A binder for this carboxymuconolactone decarboxylase-like domain-containing protein from Burkholderiaceae has to cover a chemically mixed surface. The site's helices and loops place aliphatic and aromatic side chains beside charged residues and exposed backbone. The problem is to bury the nonpolar parts while finding partners for the polar groups that lose their water.

Target sequence: MQAALSRTLDARTRERIALAVSEVNGCQYCISAHTYLGHYFLKLIPEEMTLNRAGRSLDPEAEAAVKFARSVSISRGRVETAELSNVRASGYSDAQIVEIIALCAEVFLTNLLANVFEIKPDFLKM

Starting minibinder, 88 residues: DDRASVRALLRFLTGVIIALQVLDEEEFEEVLEDYEPEARRLFRENPPDKALIRVARDIAEFIFETNGAGDSPAARRFLDLFDEELEQ

Predicted complex (target, then binder):
Amino acid sequence: MQAALSRTLDARTRERIALAVSEVNGCQYCISAHTYLGHYFLKLIPEEMTLNRAGRSLDPEAEAAVKFARSVSISRGRVETAELSNVRASGYSDAQIVEIIALCAEVFLTNLLANVFEIKPDFLKM
Amino acid sequence: DDRASVRALLRFLTGVIIALQVLDEEEFEEVLEDYEPEARRLFRENPPDKALIRVARDIAEFIFETNGAGDSPAARRFLDLFDEELEQ
């Protein structure tokens, strides 16, 4: 396990999910921040991140997670049984599925904060 | 304007949480190091109300703990920064 962080989804897939959820919730600041982190730290190319915002991915396993996260966010958790079966069939454990759901909620917190307080989309000074 | 300092604090909080959501420990520490001077400048020059600083601190602590970062040196440094300001 990397240092003190206790989670099993890889960083790239977490970023893909964050882009999808932020797009659903219309948070431009969060989309800009995640686009920066995805490119600078995680080496995601622009084509991939454009797909991630639409709930897709060039990586088939990651795409299942991203589609599921998008559906969770749009439906507020009222996903169809087939959607849960699909993400499970793509190789995600129940623990990882709960991690995806938890990440959707955490991203929504930052989407809400940025939207309510009108935090402008500017890039980090890094 | 009071709204400017509120927005600045919440921009800092949301940026830190965003980094924690996706980065591993070493990259998360790098982001915090870049933000720390900006946060110290805000507290020195245009501090928001202490009640808001406390709420932001408590939200950060909750997020750190739910991500397994409660013992992270970077997370501790972040909380110490807020605790130092609250003790003024």

All complexes here are computed models, and the effect of each swap on binding is estimated from the modelled interface, not measured.

## Round 1: Y35L/I59L

The swaps Y35L/I59L give a better predicted binder than the starting design. In binder helix 2, leucine 35 keeps the tyrosine's contact with target L124. In helix 3, L59 settles against target L109, which isoleucine only grazed, while binder I63 loses contact with target E106. Leucine may fit these nonpolar patches better, but neither swap can be credited alone. Both enter the current lead.

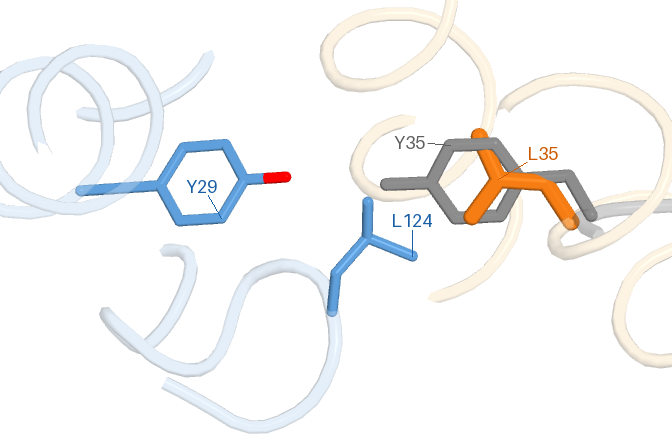
Y35L beside target Y29 and L124, with the old side chain gray, the new one orange and target residues blue. The close-ups each come from a single predicted structure, whose polar contacts are dashed; a bond that most other predictions lack is treated as absent in the text.

## Round 2: L35A

L35A is predicted to destabilize the complex. Alanine no longer reaches target L124. Elsewhere, binder R11 loses a hydrogen bond to the backbone of target D122, and binder E30 leaves target F41. Position 35 apparently needs enough nonpolar bulk to span the gap, so leucine stays.

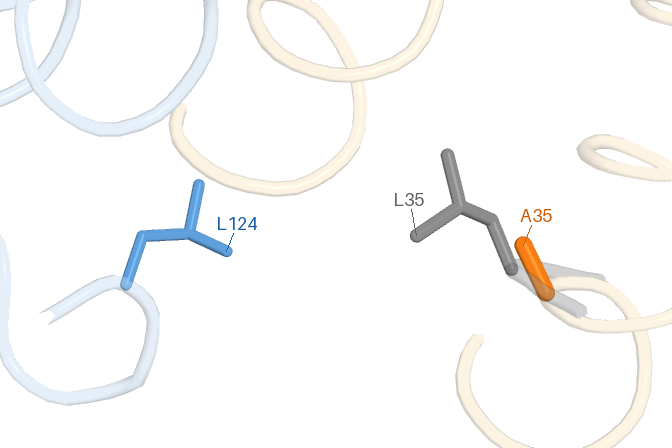
L35A shown with target L124.

## Round 3: A19V/L23I

With A19V/L23I, the design is predicted to bind more weakly. V19, in binder helix 1, only brushes target L37 and L124. In the following loop, I23 still meets target F41 but gives up leucine's contact with target L42 and its backbone hydrogen bond to target R7. Both new side chains branch close to the backbone, which may disturb the fit around the helix end. Neither is kept.

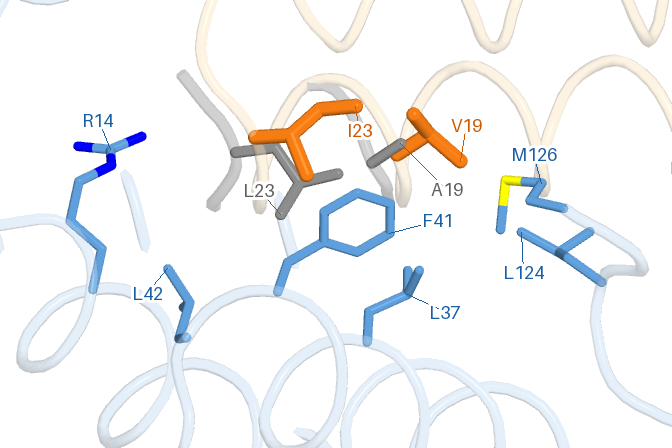
A19V/L23I among target R14, L37, F41, L42 and L124.

## Round 4: V22L

V22L is predicted to be very harmful. At the end of binder helix 1, valine lies against target R14, E15 and L37, and its backbone hydrogen-bonds to that arginine. Leucine keeps target E15 and L37 and reaches H34, but loses its hold on R14. The longer side chain probably shifts the helix, since binder I18 also parts from target Y29, and binder Q21 from target L103. Valine remains.

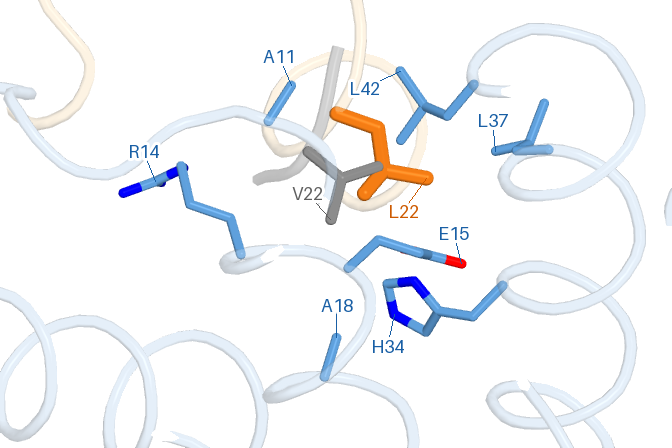
V22L with target R14, E15, H34 and L37.

## Round 5: V6L/R7P

V6L/R7P makes a much poorer predicted binder. Early in binder helix 1, L6 rests on target F117 as valine did, but P7 loses the arginine's hydrogen bond to that residue's backbone. Proline lacks an amide hydrogen and tends to distort helices, making it a plausible cause, although the swaps are not tested separately. Both are dropped.

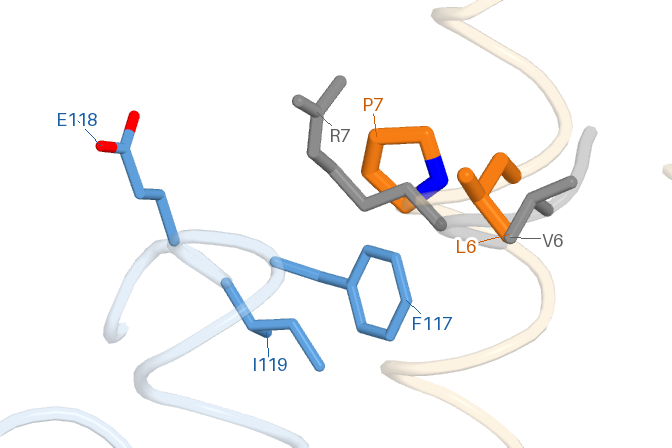
V6L/R7P near target F117, E118 and I119.

## Round 6: G15S

G15S is predicted to stabilize the complex. Glycine, midway along binder helix 1, makes only glancing contact with target Y29 and F123. Serine hydrogen-bonds to the tyrosine and sits against the phenylalanine, while neighboring binder T14 moves from target L113 to Y29 and T110. The small hydroxyl side chain seems to fill a gap and supply a polar partner at once. G15S joins Y35L/I59L in the current lead.

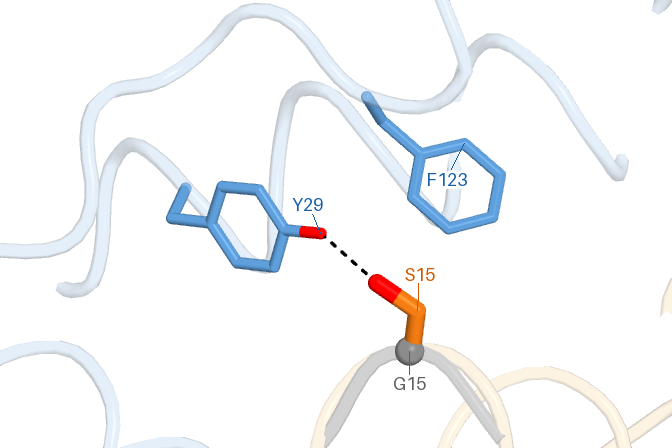
G15S beside target Y29 and F123.

## Round 7: E38Q/E65R

E38Q/E65R leaves predicted binding about the same. Neither position, in binder helices 2 and 3 respectively, has a lasting contact with the target before or after. That probably explains why removing one charge and reversing another matters so little. The current lead keeps its glutamates.

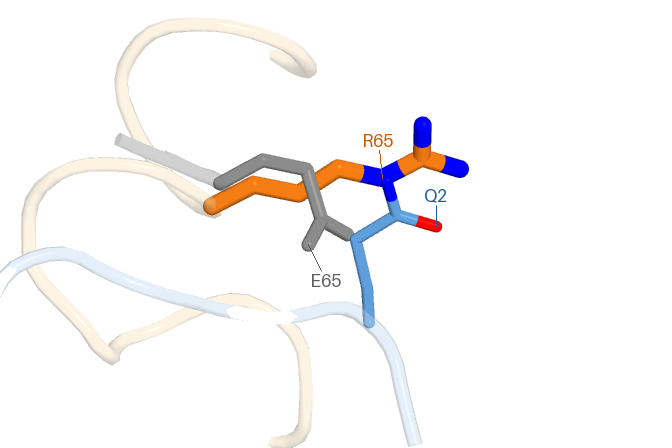
E65R shown with target Q2.

## Round 8: R7Q/R11K

The swaps R7Q/R11K are predicted to be harmless. In binder helix 1, glutamine preserves the hydrogen bond to the backbone of target F117. Lysine retains the salt bridge to target D122 and the contact with I119, and also reaches target Y29 and M126. Each replacement appears to do the arginine's job, but without a gain neither is adopted.

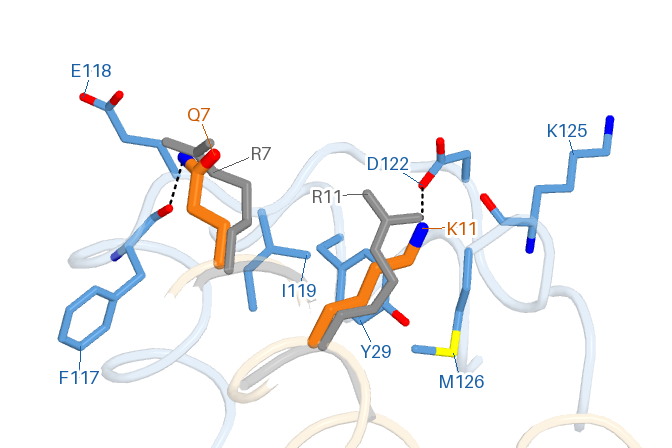
R7Q/R11K with target Y29, F117, I119, D122 and M126.

## Round 9: S72T

S72T is predicted to be neutral. Neither serine nor threonine at this binder loop position engages the target consistently, so the added methyl group presumably has nothing to act on. Serine stays.

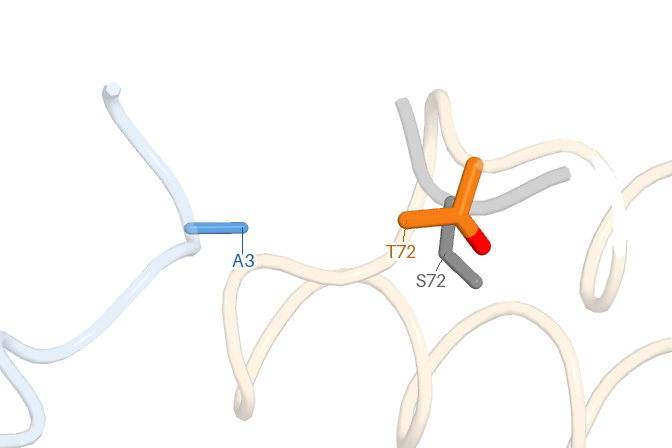
S72T shown with target A3.

## Round 10: T66L

With T66L, the design is predicted to bind about as tightly as the current lead. Threonine in binder helix 3 skims target E106, and leucine skims both E106 and L5. Binder Q21 loses its packing against target E106 and its hydrogen bond to target T110, and binder L23 loses its backbone bond to target R7. The contacts do not explain why these losses cost so little. The swap is not carried forward.

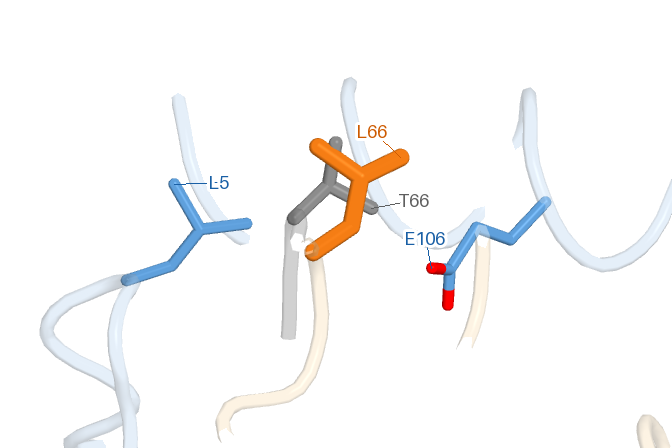
T66L near target L5 and E106.

## Round 11: L35D

L35D is predicted to destabilize the complex severely. Aspartate abandons target L124 and comes only marginally within reach of K125. Binder S15 and I18 also lose their respective hydrogen bond and packing with target Y29. The damage exceeds that of alanine, plausibly because a carboxylate is costly to strip of water beside a nonpolar patch. Leucine is retained.

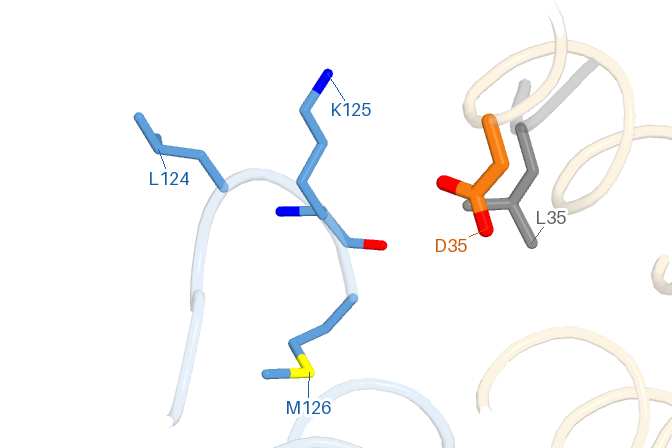
L35D beside target L124, K125 and M126.

## Round 12: A19L/D24E

A19L/D24E yields a far poorer predicted binder. Binder L19 gains packing against target L37 and L124, but lengthening the acid at loop position 24 breaks its salt bridge with target R14. Binder V22 also stops packing against that arginine, and binder L23 leaves target L42. Crowding at 19, the lost charge pair, or both could be responsible. The pair is discarded.

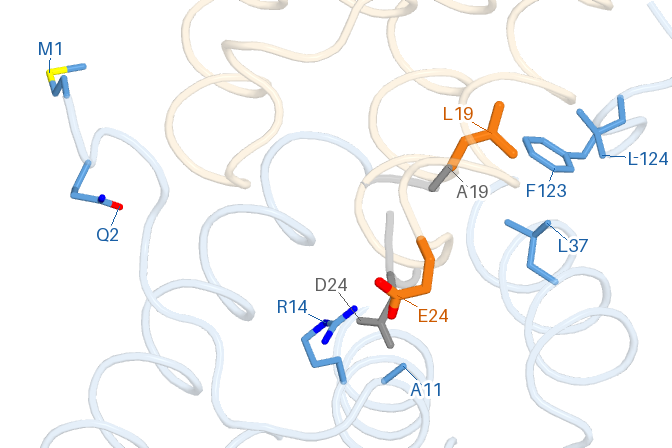
A19L/D24E with target A11, R14, L37 and L124.

## Round 13: L10Q/E65R

L10Q/E65R is predicted to be harmful. Glutamine in binder helix 1 still lies against target F117, and position 65 remains disengaged, but binder N67 loses its hydrogen bond to target R7. Because E65R is tolerated in round 7, L10Q is the likelier cause: an amide is probably a poorer cover for a phenyl ring than leucine is. Neither swap is kept.

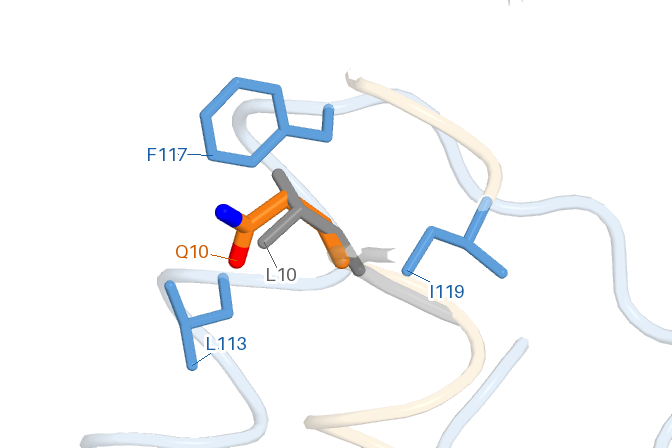
L10Q among target L113, F117 and I119.

## Round 14: I18P/G68I

The I18P/G68I variant is predicted to bind far more weakly. I18, in binder helix 1, spans target Y29, C30, A33, H34 and T110. Proline gives up target Y29 and C30, and may also bend the helix. In the binder loop, isoleucine 68 stays as peripheral as the glycine it replaces, though it could strain the backbone. New contacts, including a salt bridge from binder R7 to target E118, do not compensate, and the current lead stands.

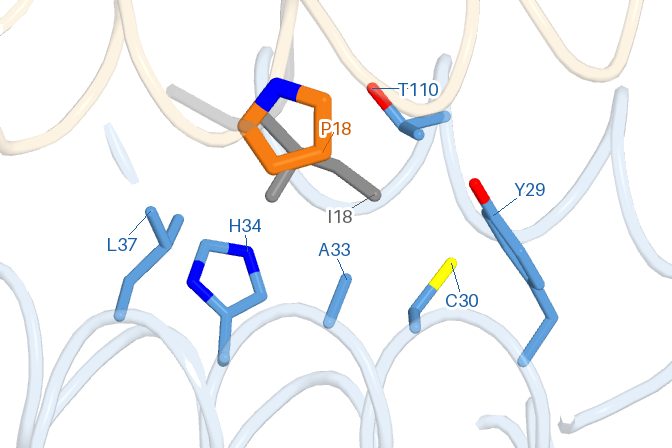
I18P with target Y29, C30, A33, H34 and T110.

## Round 15: R11K

On its own, R11K is predicted to be harmless. Lysine again pairs with target D122, lies along target I119 and adds contact with target Y29. As round 8 suggests, a positive charge on a long, flexible side chain seems sufficient here. The current lead keeps arginine.

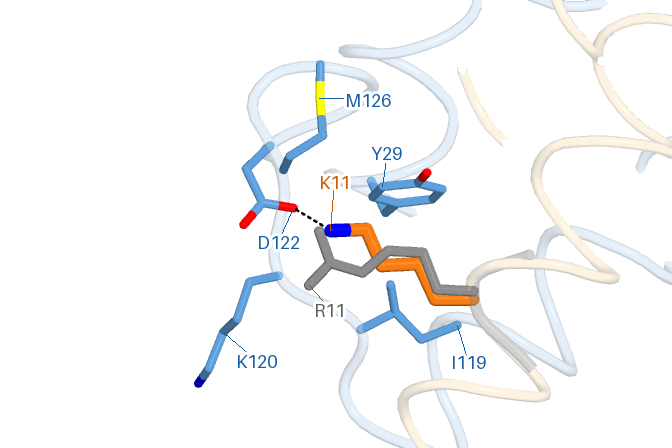
R11K near target Y29, I119 and D122.

## Round 16: E38Q

Predicted binding hardly changes with E38Q alone. Neither the acid nor the amide at this position in binder helix 2 holds a target contact. This argues against large, opposing effects having canceled in round 7. The swap is left out.

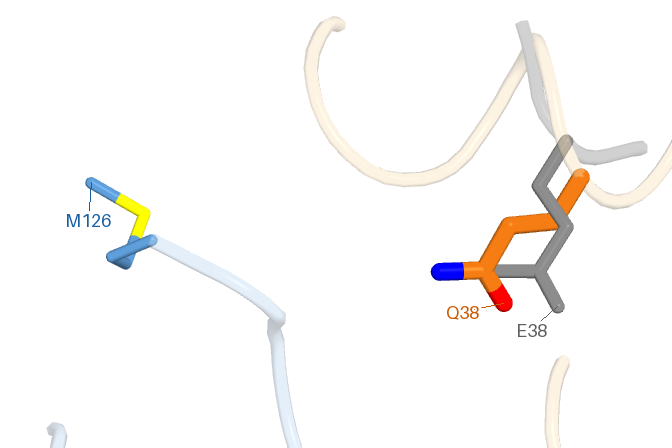
E38Q shown with target M126.

## Round 17: L23F

L23F is predicted to destabilize the complex greatly. Leucine in this binder loop nestles against target F41 and L42 while its backbone hydrogen-bonds to target R7. Phenylalanine keeps target F41 and gains L37, but loses both L42 and the backbone bond, as isoleucine does in round 3. Shape evidently matters here as well as nonpolar character, and leucine stays.

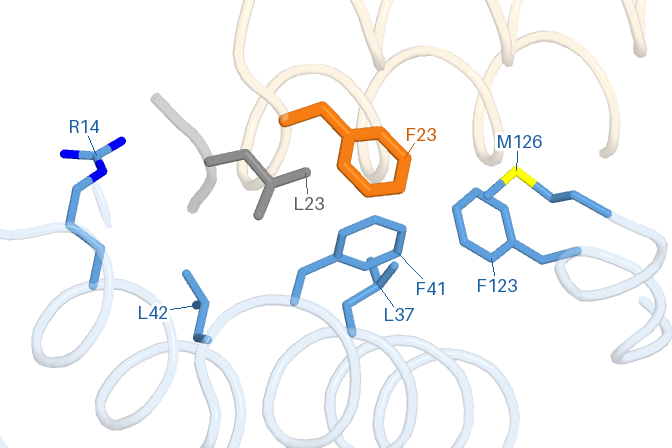
L23F among target L37, F41 and L42.

## Round 18: Q21I/V22K

Q21I/V22K is predicted to be highly harmful. In the current lead, binder Q21 fits against target L103, E106 and V107, hydrogen-bonding to target T110 and the E106 backbone. The backbones of binder Q21 and V22 both bond to target R14. The variant cannot be placed reliably on the target, so its contacts are unknown. Removing the amide and putting a long cation near target R14 could each disrupt this end of helix 1. Both swaps are rejected.

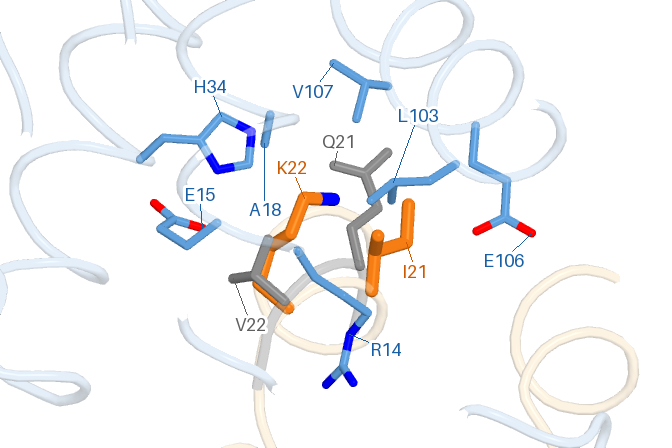
Q21I/V22K with target R14, E15, L103, E106 and V107.

## What the target wants from a binder

The best design overall is the lead from round 6, carrying G15S/Y35L/I59L. It is a far better predicted binder than the start, and its interface is modelled with confidence.

Final sequence: DDRASVRALLRFLTSVIIALQVLDEEEFEEVLEDLEPEARRLFRENPPDKALIRVARDLAEFIFETNGAGDSPAARRFLDLFDEELEQ

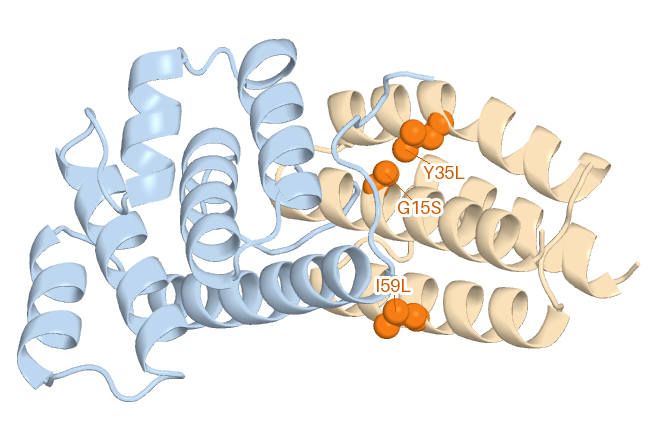
The final complex, with the target pale blue, the binder pale orange and the side chains of G15S/Y35L/I59L as orange spheres.

The predictions favor an interface carried by binder helix 1 and the loop after it. Along the helix, they favor nonpolar L10 over target F117, I18 across the target patch from Y29 to H34, and a small hydrogen-bonding serine at 15 facing target Y29. Binder position 7 accepts arginine or glutamine as a donor to the target backbone, and position 11 accepts arginine or lysine opposite target D122.

The helix end appears more exacting. The models favor binder Q21 for combined packing and hydrogen bonding, compact V22 and acidic D24 at target R14, and L23 against target F41 and L42. From the other helices, binder leucines 35 and 59 cover target L124 and L109. The swaps tried at binder positions 38, 65, 66 and 72 offer no predicted gain.

Within the binder, the predictions argue against a tiny or acidic residue at 35, larger side chains at 22 or 23, and probably a polar one at 10. Paired swaps also cast suspicion on proline within helix 1, extra bulk at 19, a longer acid at 24 and loss of the amide at 21.